The target is a Rieske domain-containing protein from Alphaproteobacteria. The site is made mostly of loops, with small contributions from helix and strand, and it includes a stretch near the N-terminus. The binder is a nanobody.

Target sequence: MSDAWKSYRGAPAEGAILCDAHDIGEGSLKSIKFGPADFPILIVRSAGTLAAYVNACPHQYLPLDHRGDNVLSADGTVLRCTNHSAGFRVQDGIGVEGLGLNCALDAIPIVVDDDGQIRVHGASAH

Starting nanobody: QVQLVESGGGLVQVGGSLRLSCVVSGSVSGLPGVGWYRQAPGKRREMVADILLFGKLEYAGSVKGRFTISRDNAKKTSYLQMNNVKPEDTGVYYCRLDFRRNYWGQGTQVTVSS

Structure prediction before any mutation:
Amino acid sequence: MSDAWKSYRGAPAEGAILCDAHDIGEGSLKSIKFGPADFPILIVRSAGTLAAYVNACPHQYLPLDHRGDNVLSADGTVLRCTNHSAGFRVQDGIGVEGLGLNCALDAIPIVVDDDGQIRVHGASAH
Amino acid sequence: QVQLVESGGGLVQVGGSLRLSCVVSGSVSGLPGVGWYRQAPGKRREMVADILLFGKLEYAGSVKGRFTISRDNAKKTSYLQMNNVKPEDTGVYYCRLDFRRNYWGQGTQVTVSS
Repeated sequence: MSDAWKSYRGAPAEGAILCDAHDIGEGSLKSIKFGPADFPILIVRSAGTLAAYVNACPHQYLPLDHRGDNVLSADGTVLRCTNHSAGFRVQDGIGVEGLGLNCALDAIPIVVDDDGQIRVHGASAH
Repeated sequence: QVQLVESGGGLVQVGGSLRLSCVVSGSVSGLPGVGWYRQAPGKRREMVADILLFGKLEYAGSVKGRFTISRDNAKKTSYLQMNNVKPEDTGVYYCRLDFRRNYWGQGTQVTVSS
């Protein structure tokens, strides 16, 4: 998993709480703005995957949901940029459709802690 | 693989103006985060201006209202327009790019003479 997500000003620190895992049901996603920089994060739960990405399409760095709400494909396997014809695999953010080919979303490593909170690649009890 | 080259530095009189440019070359798809930092002799490098993701702008309090950061994604270039410069603005100015990792330019000297 790349460290690209850490290169942006305002990226959350390791261990930061993003949201309650209960807030994201199967086959759904949540867009959040983290901290005073309004750092754009997209969290998705689908097909046995719970994953977080910097919510910025790699061409113009606009949110995937910039022009509309239908980001997650009907089968739950692809995140689609509403501004470009680009699709990225939910599991790892690798581009698989259209202008997403040869590109990737910037993945943010996450865990769910003992209190059910989604944390950036976290400290866990041991 | 990614290079940043600053230009436009030099000598400028108090109250004058100067425009710095930073050309980004190499394998970049855009300019997701760009900034300008400066370092005076004997001091730490400090943020002057940033464009964050989604275009949010931040300025150091000491330059707000006098300096303007901008970018041209087609030319892969960022700019710092410095107006009404003061002696305290003297230093080496560095551009920064946040693209997969942090990249820095070599720096360009700005000297404000009274």

Numbering runs sequentially along each chain and follows no antibody scheme. At the start, the binder's CDR1 loop meets target Y8, P58 and Y61. CDR2 reaches from target R9 across P36 to P40 and on to P63, while CDR3 lies along target S7 to R9.

Every structure and binding effect described here is computed rather than measured. Each mutant is made from the baseline, the best design so far, and its edits carry forward only if it takes over that role.

## Positions 30, 56 and 98

According to the prediction, G to V at position 30, K to P at 56 and D to N at 98 make the binder far worse at holding the target. In the baseline, G30 grazes target H59 and Y61, while K56 and D98 hydrogen bond to the target backbone at P36 and R9, respectively. The mutant cannot be placed reliably, so the cause stays open.

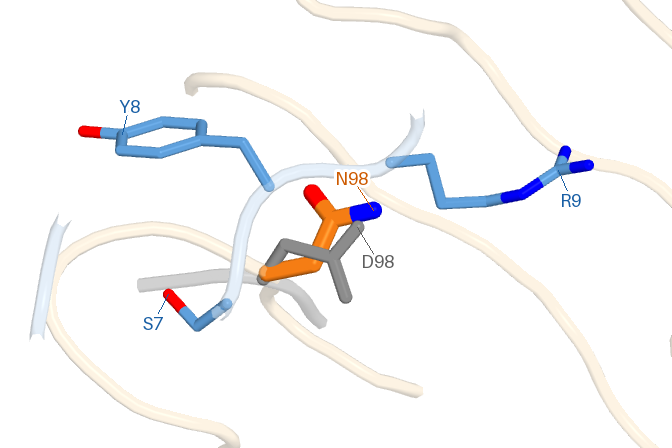
D to N at position 98 beside target S7, Y8 and R9, with the old side chain gray, the new one orange and target residues blue. Each close-up shows one of several predicted models, with close polar atoms joined by dashes; the text goes by what most predictions agree on, which may be fewer bonds.

## Tyrosine at 53

With L to Y at position 53, predicted binding falls. The leucine nestles against target Y8, F39 and P40. A larger, more polar tyrosine may fit this hydrophobic patch poorly, though the mutant's placement is too uncertain to tell.

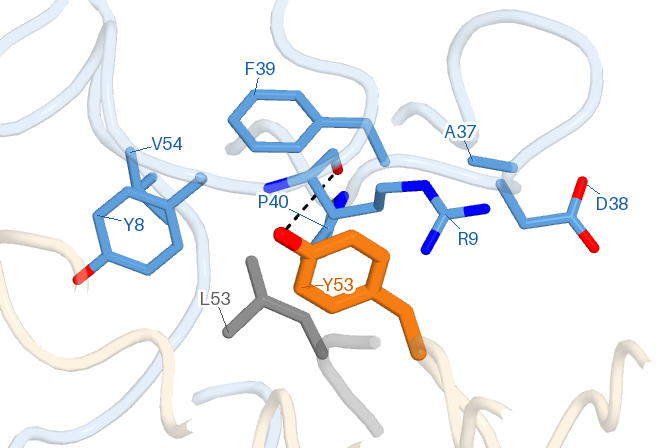
L to Y at position 53, with target Y8, F39 and P40.

## Positions 29, 30 and 32

For the mutant with S to I at position 29, G to I at 30 and P to F at 32, the modelled interface binds far worse. An isoleucine side chain cannot hydrogen bond as serine does near target P58 and Y61, and the added bulk may crowd the spot where binder P32 meets target Y8 and Y61. No dependable structure emerges to check either idea.

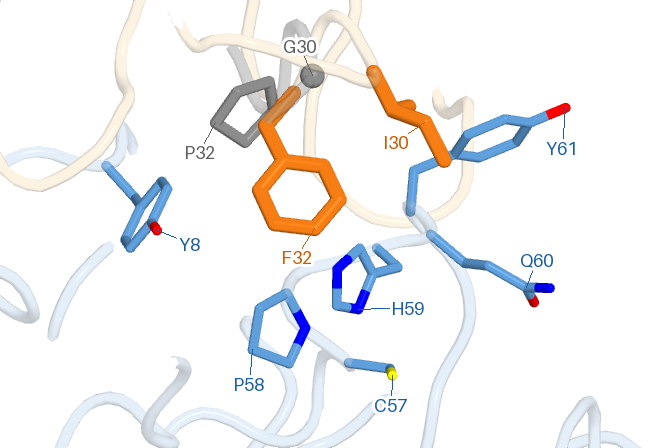
P to F at position 32 and G to I at 30, with target Y8, H59 and Y61.

## Threonine at 29

Changing S to T at position 29 leaves the binder's predicted hold about as it was. Threonine keeps the hydroxyl group, along with the hydrogen bonds to target Y61 and the backbone of target P58. Its extra methyl seems to add little, and the baseline keeps serine.

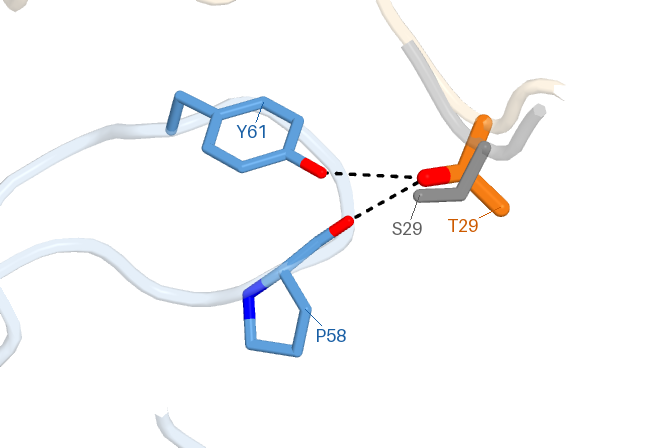
S to T at position 29, with target P58 and Y61.

## Positions 53, 54 and 100

The binder with L to I at position 53, F to V at 54 and R to Q at 100 is predicted to underperform the baseline. Binder L53 and F54 cover a hydrophobic surface that includes target Y8, P40 and Y61, whereas R100 only brushes the target. Valine may cover too little of that surface, but the mutant's geometry is unresolved.

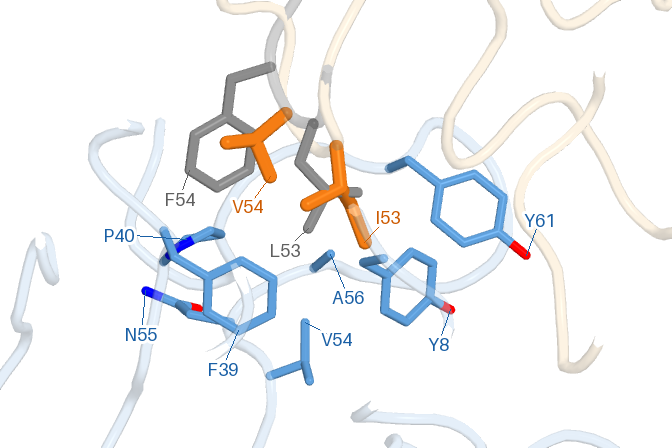
F to V at position 54 and L to I at 53, with target Y8, F39, P40 and Y61.

## Glutamine at 33

By the prediction, G to Q at position 33 makes the binder better at holding the target. Glycine makes no lasting contact, but glutamine lies against target Y8 and hydrogen bonds to the backbone of target R9. That apparently outweighs the loss of binder L52's contact with R9 and binder K56's hydrogen bond to target P36. This mutant becomes the baseline.

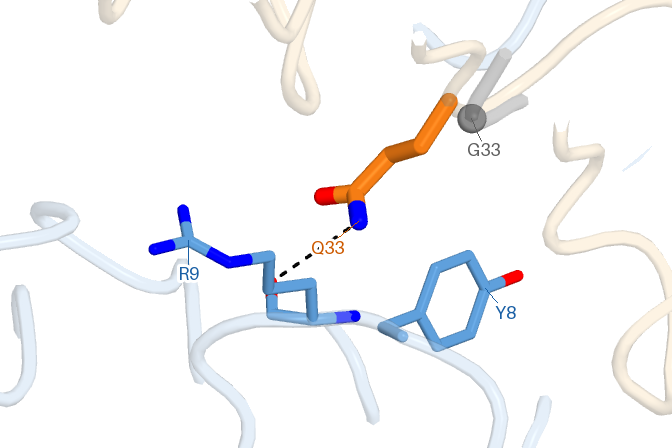
G to Q at position 33, with target Y8 and R9.

## Positions 32, 54 and 56

With P to M at position 32, F to I at 54 and K to V at 56, computed binding falls sharply. Methionine still reaches target Y8 and Y61, and isoleucine keeps target P40 and P63 but gives up A56 and L62. Valine forfeits lysine's salt bridge to target D38, and binder D98 loses its hydrogen bond to target R9. Any of these changes could contribute.

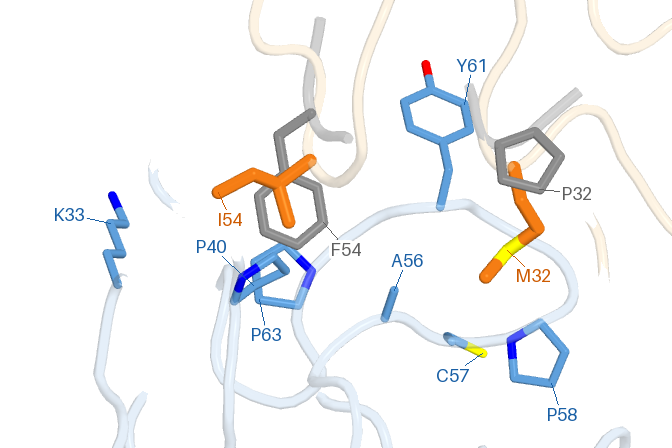
F to I at position 54 and P to M at 32, with target P40, P58, Y61 and P63.

## Isoleucine at 53

For the mutant with L to I at position 53, the interface is predicted to bind far worse. Leucine sits among target Y8, F39, P40 and Y61. Isoleucine is the same size but branches closer to the backbone, which may be awkward in this version of the loop. There is no trustworthy placement to confirm that.

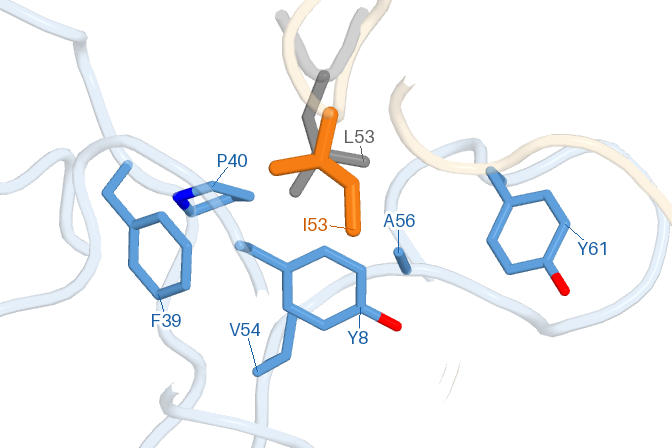
L to I at position 53, with target Y8, F39, P40 and Y61.

## Positions 52, 53 and 99

Changing L to Y at position 52, L to I at 53 and F to V at 99 leaves the modelled hold much looser. Each new side chain finds the target: tyrosine at R9 and A37, isoleucine around F39, and valine at Y61. The cost may lie elsewhere, since binder Q33 and D98 lose their hydrogen bonds to the target's R9 backbone and binder F54 leaves target Y61.

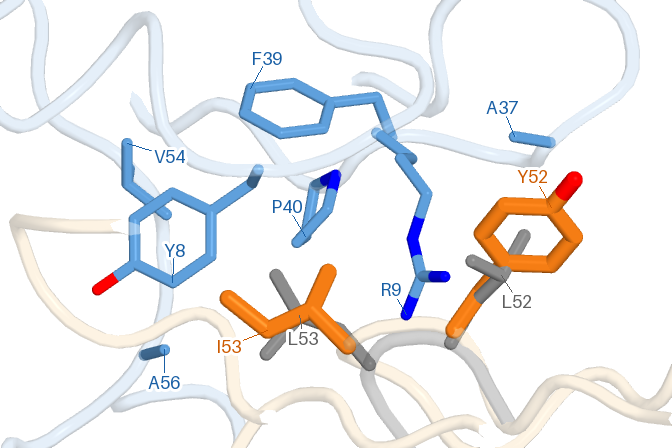
L to I at position 53 and L to Y at 52, with target Y8, R9, A37 and F39.

## Positions 50, 53 and 96

The binder with D to L at position 50, L to S at 53 and R to G at 96 is expected to trail the baseline by a wide margin. The edits remove the charge that pairs with target R9, put a small polar group where leucine met the hydrophobic patch, and delete a marginally engaged arginine. The first two look costly, although the complex is too uncertain to assign blame.

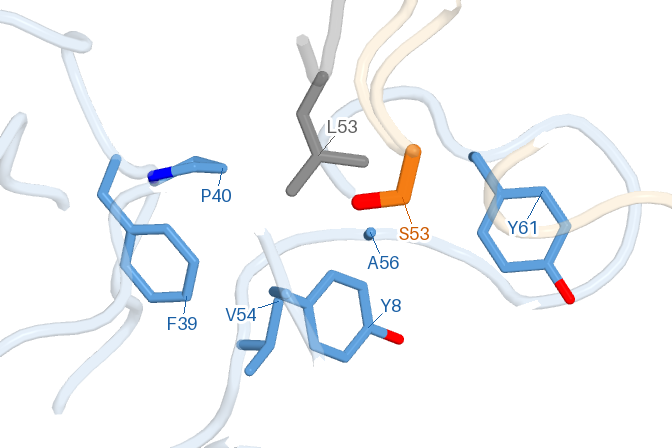
L to S at position 53, with target Y8, F39, P40 and Y61.

## Glycine at 32

According to the prediction, P to G at position 32 makes the binder far worse at holding the target. Proline rests against the rings of target Y8 and Y61 and restricts its own loop. Glycine offers neither that surface nor that stiffness, which may be why the mutant has no well-defined placement.

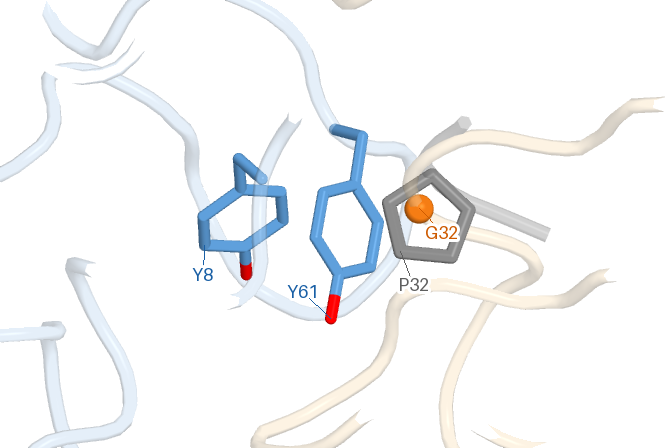
P to G at position 32, with target Y8 and Y61.

## Isoleucine at 32

With P to I at position 32, predicted binding drops steeply. Isoleucine touches the same target residues, Y8 and Y61, and binder L52 even regains target R9, so the contacts do not explain the result. Taken with the glycine mutant, it suggests that proline's shape or backbone constraint matters.

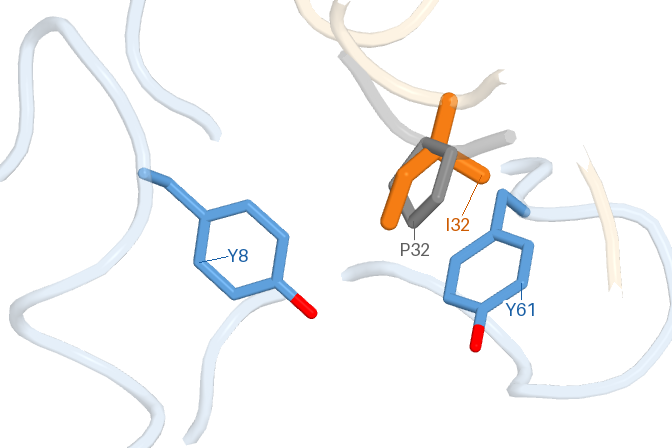
P to I at position 32, with target Y8 and Y61.

## Positions 52, 54 and 99

For the mutant with L to Y at position 52, F to S at 54 and F to V at 99, the computed interface binds better. Tyrosine spans target R9 and A37, and valine settles against target Y61. Serine trades phenylalanine's hydrophobic contacts for a hydrogen bond to the target's A37 backbone and contact with D38. Binder K56 also recovers its bond to target P36.

The same edits at 52 and 99 fare badly alongside isoleucine at 53, so the choices at 53 and 54 appear to make the difference. All three edits join the baseline.

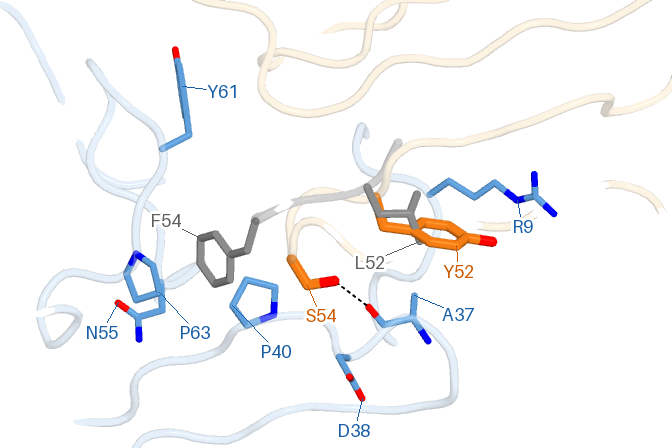
F to S at position 54 and L to Y at 52, with target R9, A37, D38 and P40.

## Proline at 102

Changing N to P at position 102 leaves the predicted hold looser. Asparagine hydrogen bonds to the backbone of target S7, while proline has no donor and merely skims that residue. The missing bond is a plausible cause.

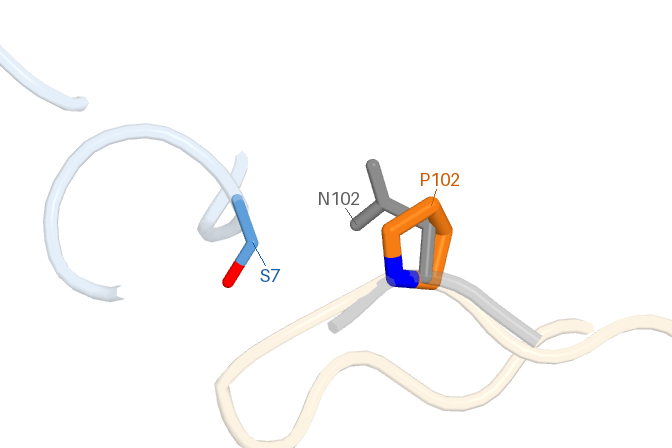
N to P at position 102, with target S7.

## Positions 53, 98 and 102

The binder with L to I at position 53, D to T at 98 and N to P at 102 is predicted to outbind the baseline, and it takes over that role. Isoleucine adds target F39 to leucine's contacts. Threonine stays against target S7 and Y8 without aspartate's bond to R9, proline loses touch with the target, and binder R100 gains a backbone hydrogen bond to target Y8.

Two of these edits are setbacks on their own, the isoleucine in an earlier baseline. Threonine may let CDR3 settle differently, or serine at 54 may make room for isoleucine, but no mutant separates these possibilities.

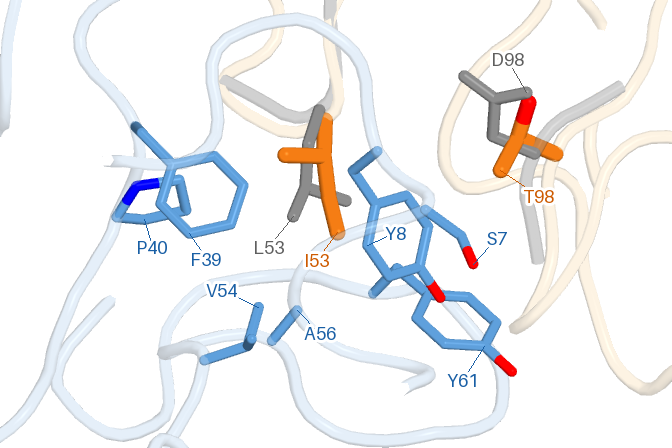
L to I at position 53 and D to T at 98, with target S7, Y8, F39 and P40.

## Positions 29, 54 and 96

In the prediction, S to D at position 29, S to N at 54 and R to S at 96 make the binder far worse at holding the target. Aspartate loses serine's hydrogen bonds to target H59 and Y61, perhaps because it lacks a hydroxyl donor. Asparagine still bonds to the target's A37 backbone, and the edit at 96 removes a positive charge near target R9, but neither rescues the mutant.

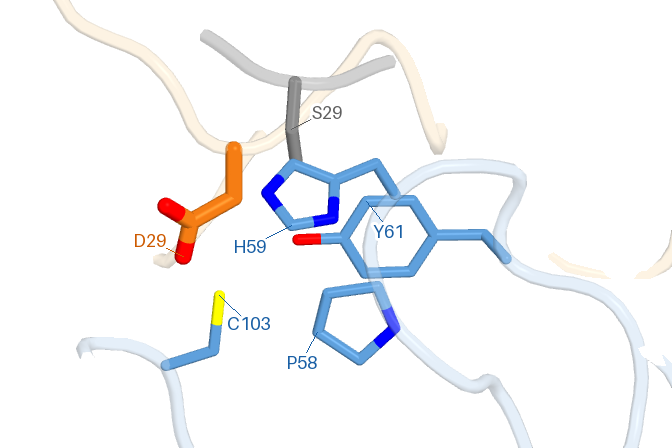
S to D at position 29, with target P58, H59 and Y61.

## Methionine at 100

With R to M at position 100, modelled binding falls a long way. In this baseline, arginine forms a salt bridge with target D106, leans on A4 and makes backbone hydrogen bonds to S7 and Y8. Uncharged methionine manages only glancing contact with target A4 and S7, suggesting that the charge pair helps anchor CDR3.

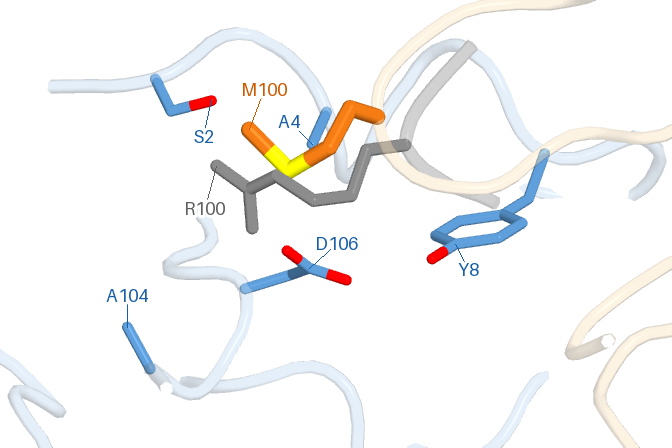
R to M at position 100, with target A4, Y8 and D106.

## Positions 31, 52 and 54

For the mutant with L to P at position 31, Y to H at 52 and S to M at 54, the interface is expected to bind far worse. Proline gives up a faint contact with target Y61, while histidine keeps target R9 and A37. Methionine moves to target P40 and P63, dropping serine's hydrogen bond, and binder D50 loses its salt bridge to target R9. These polar losses may explain the decline, and the baseline stands.

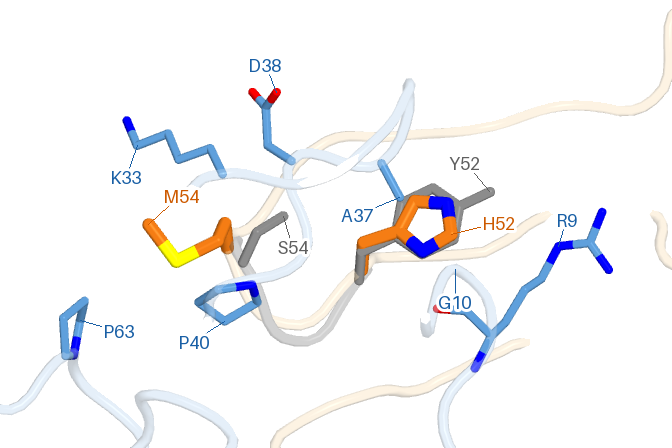
S to M at position 54 and Y to H at 52, with target R9, A37, P40 and P63.

## What this target wants

The best design is the mutant edited at 53, 98 and 102, which is predicted to bind far better than the start. In all, it carries G to Q at position 33, L to Y at 52, L to I at 53, F to S at 54, D to T at 98, F to V at 99 and N to P at 102.

Final sequence: QVQLVESGGGLVQVGGSLRLSCVVSGSVSGLPQVGWYRQAPGKRREMVADIYISGKLEYAGSVKGRFTISRDNAKKTSYLQMNNVKPEDTGVYYCRLTVRRPYWGQGTQVTVSS

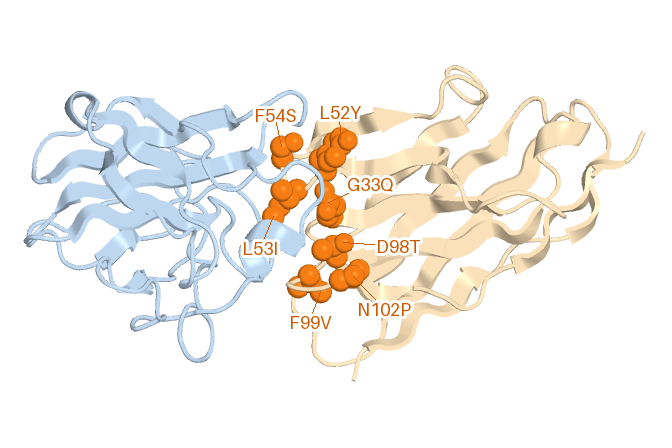
The final complex, with the target pale blue, the binder pale orange and side chains that differ from the start as orange spheres.

The predictions favor a binder built around target Y8 and R9. Binder P32, Q33, I53 and T98 surround Y8. R9 is met by the acidic D50 and E58, the ring of Y52 and a hydrogen bond from Q33 to its backbone. Beyond this core, they favor a small hydroxyl side chain at binder position 29 for the loop carrying target Y61, and arginine at 100 for target D106. Position 53 calls for an aliphatic side chain against target F39 and P40, while serine at 54 and lysine at 56 appear to suit the backbone around target P36 and A37.

They disfavor replacing the proline at 32, putting tyrosine at 53 or swapping the arginine at 100 for methionine, as well as combinations that add bulk to CDR1 or remove the acid at 50. Context matters too: isoleucine at 53 and proline at 102 are favored only as part of a combination, so neither should be copied on its own.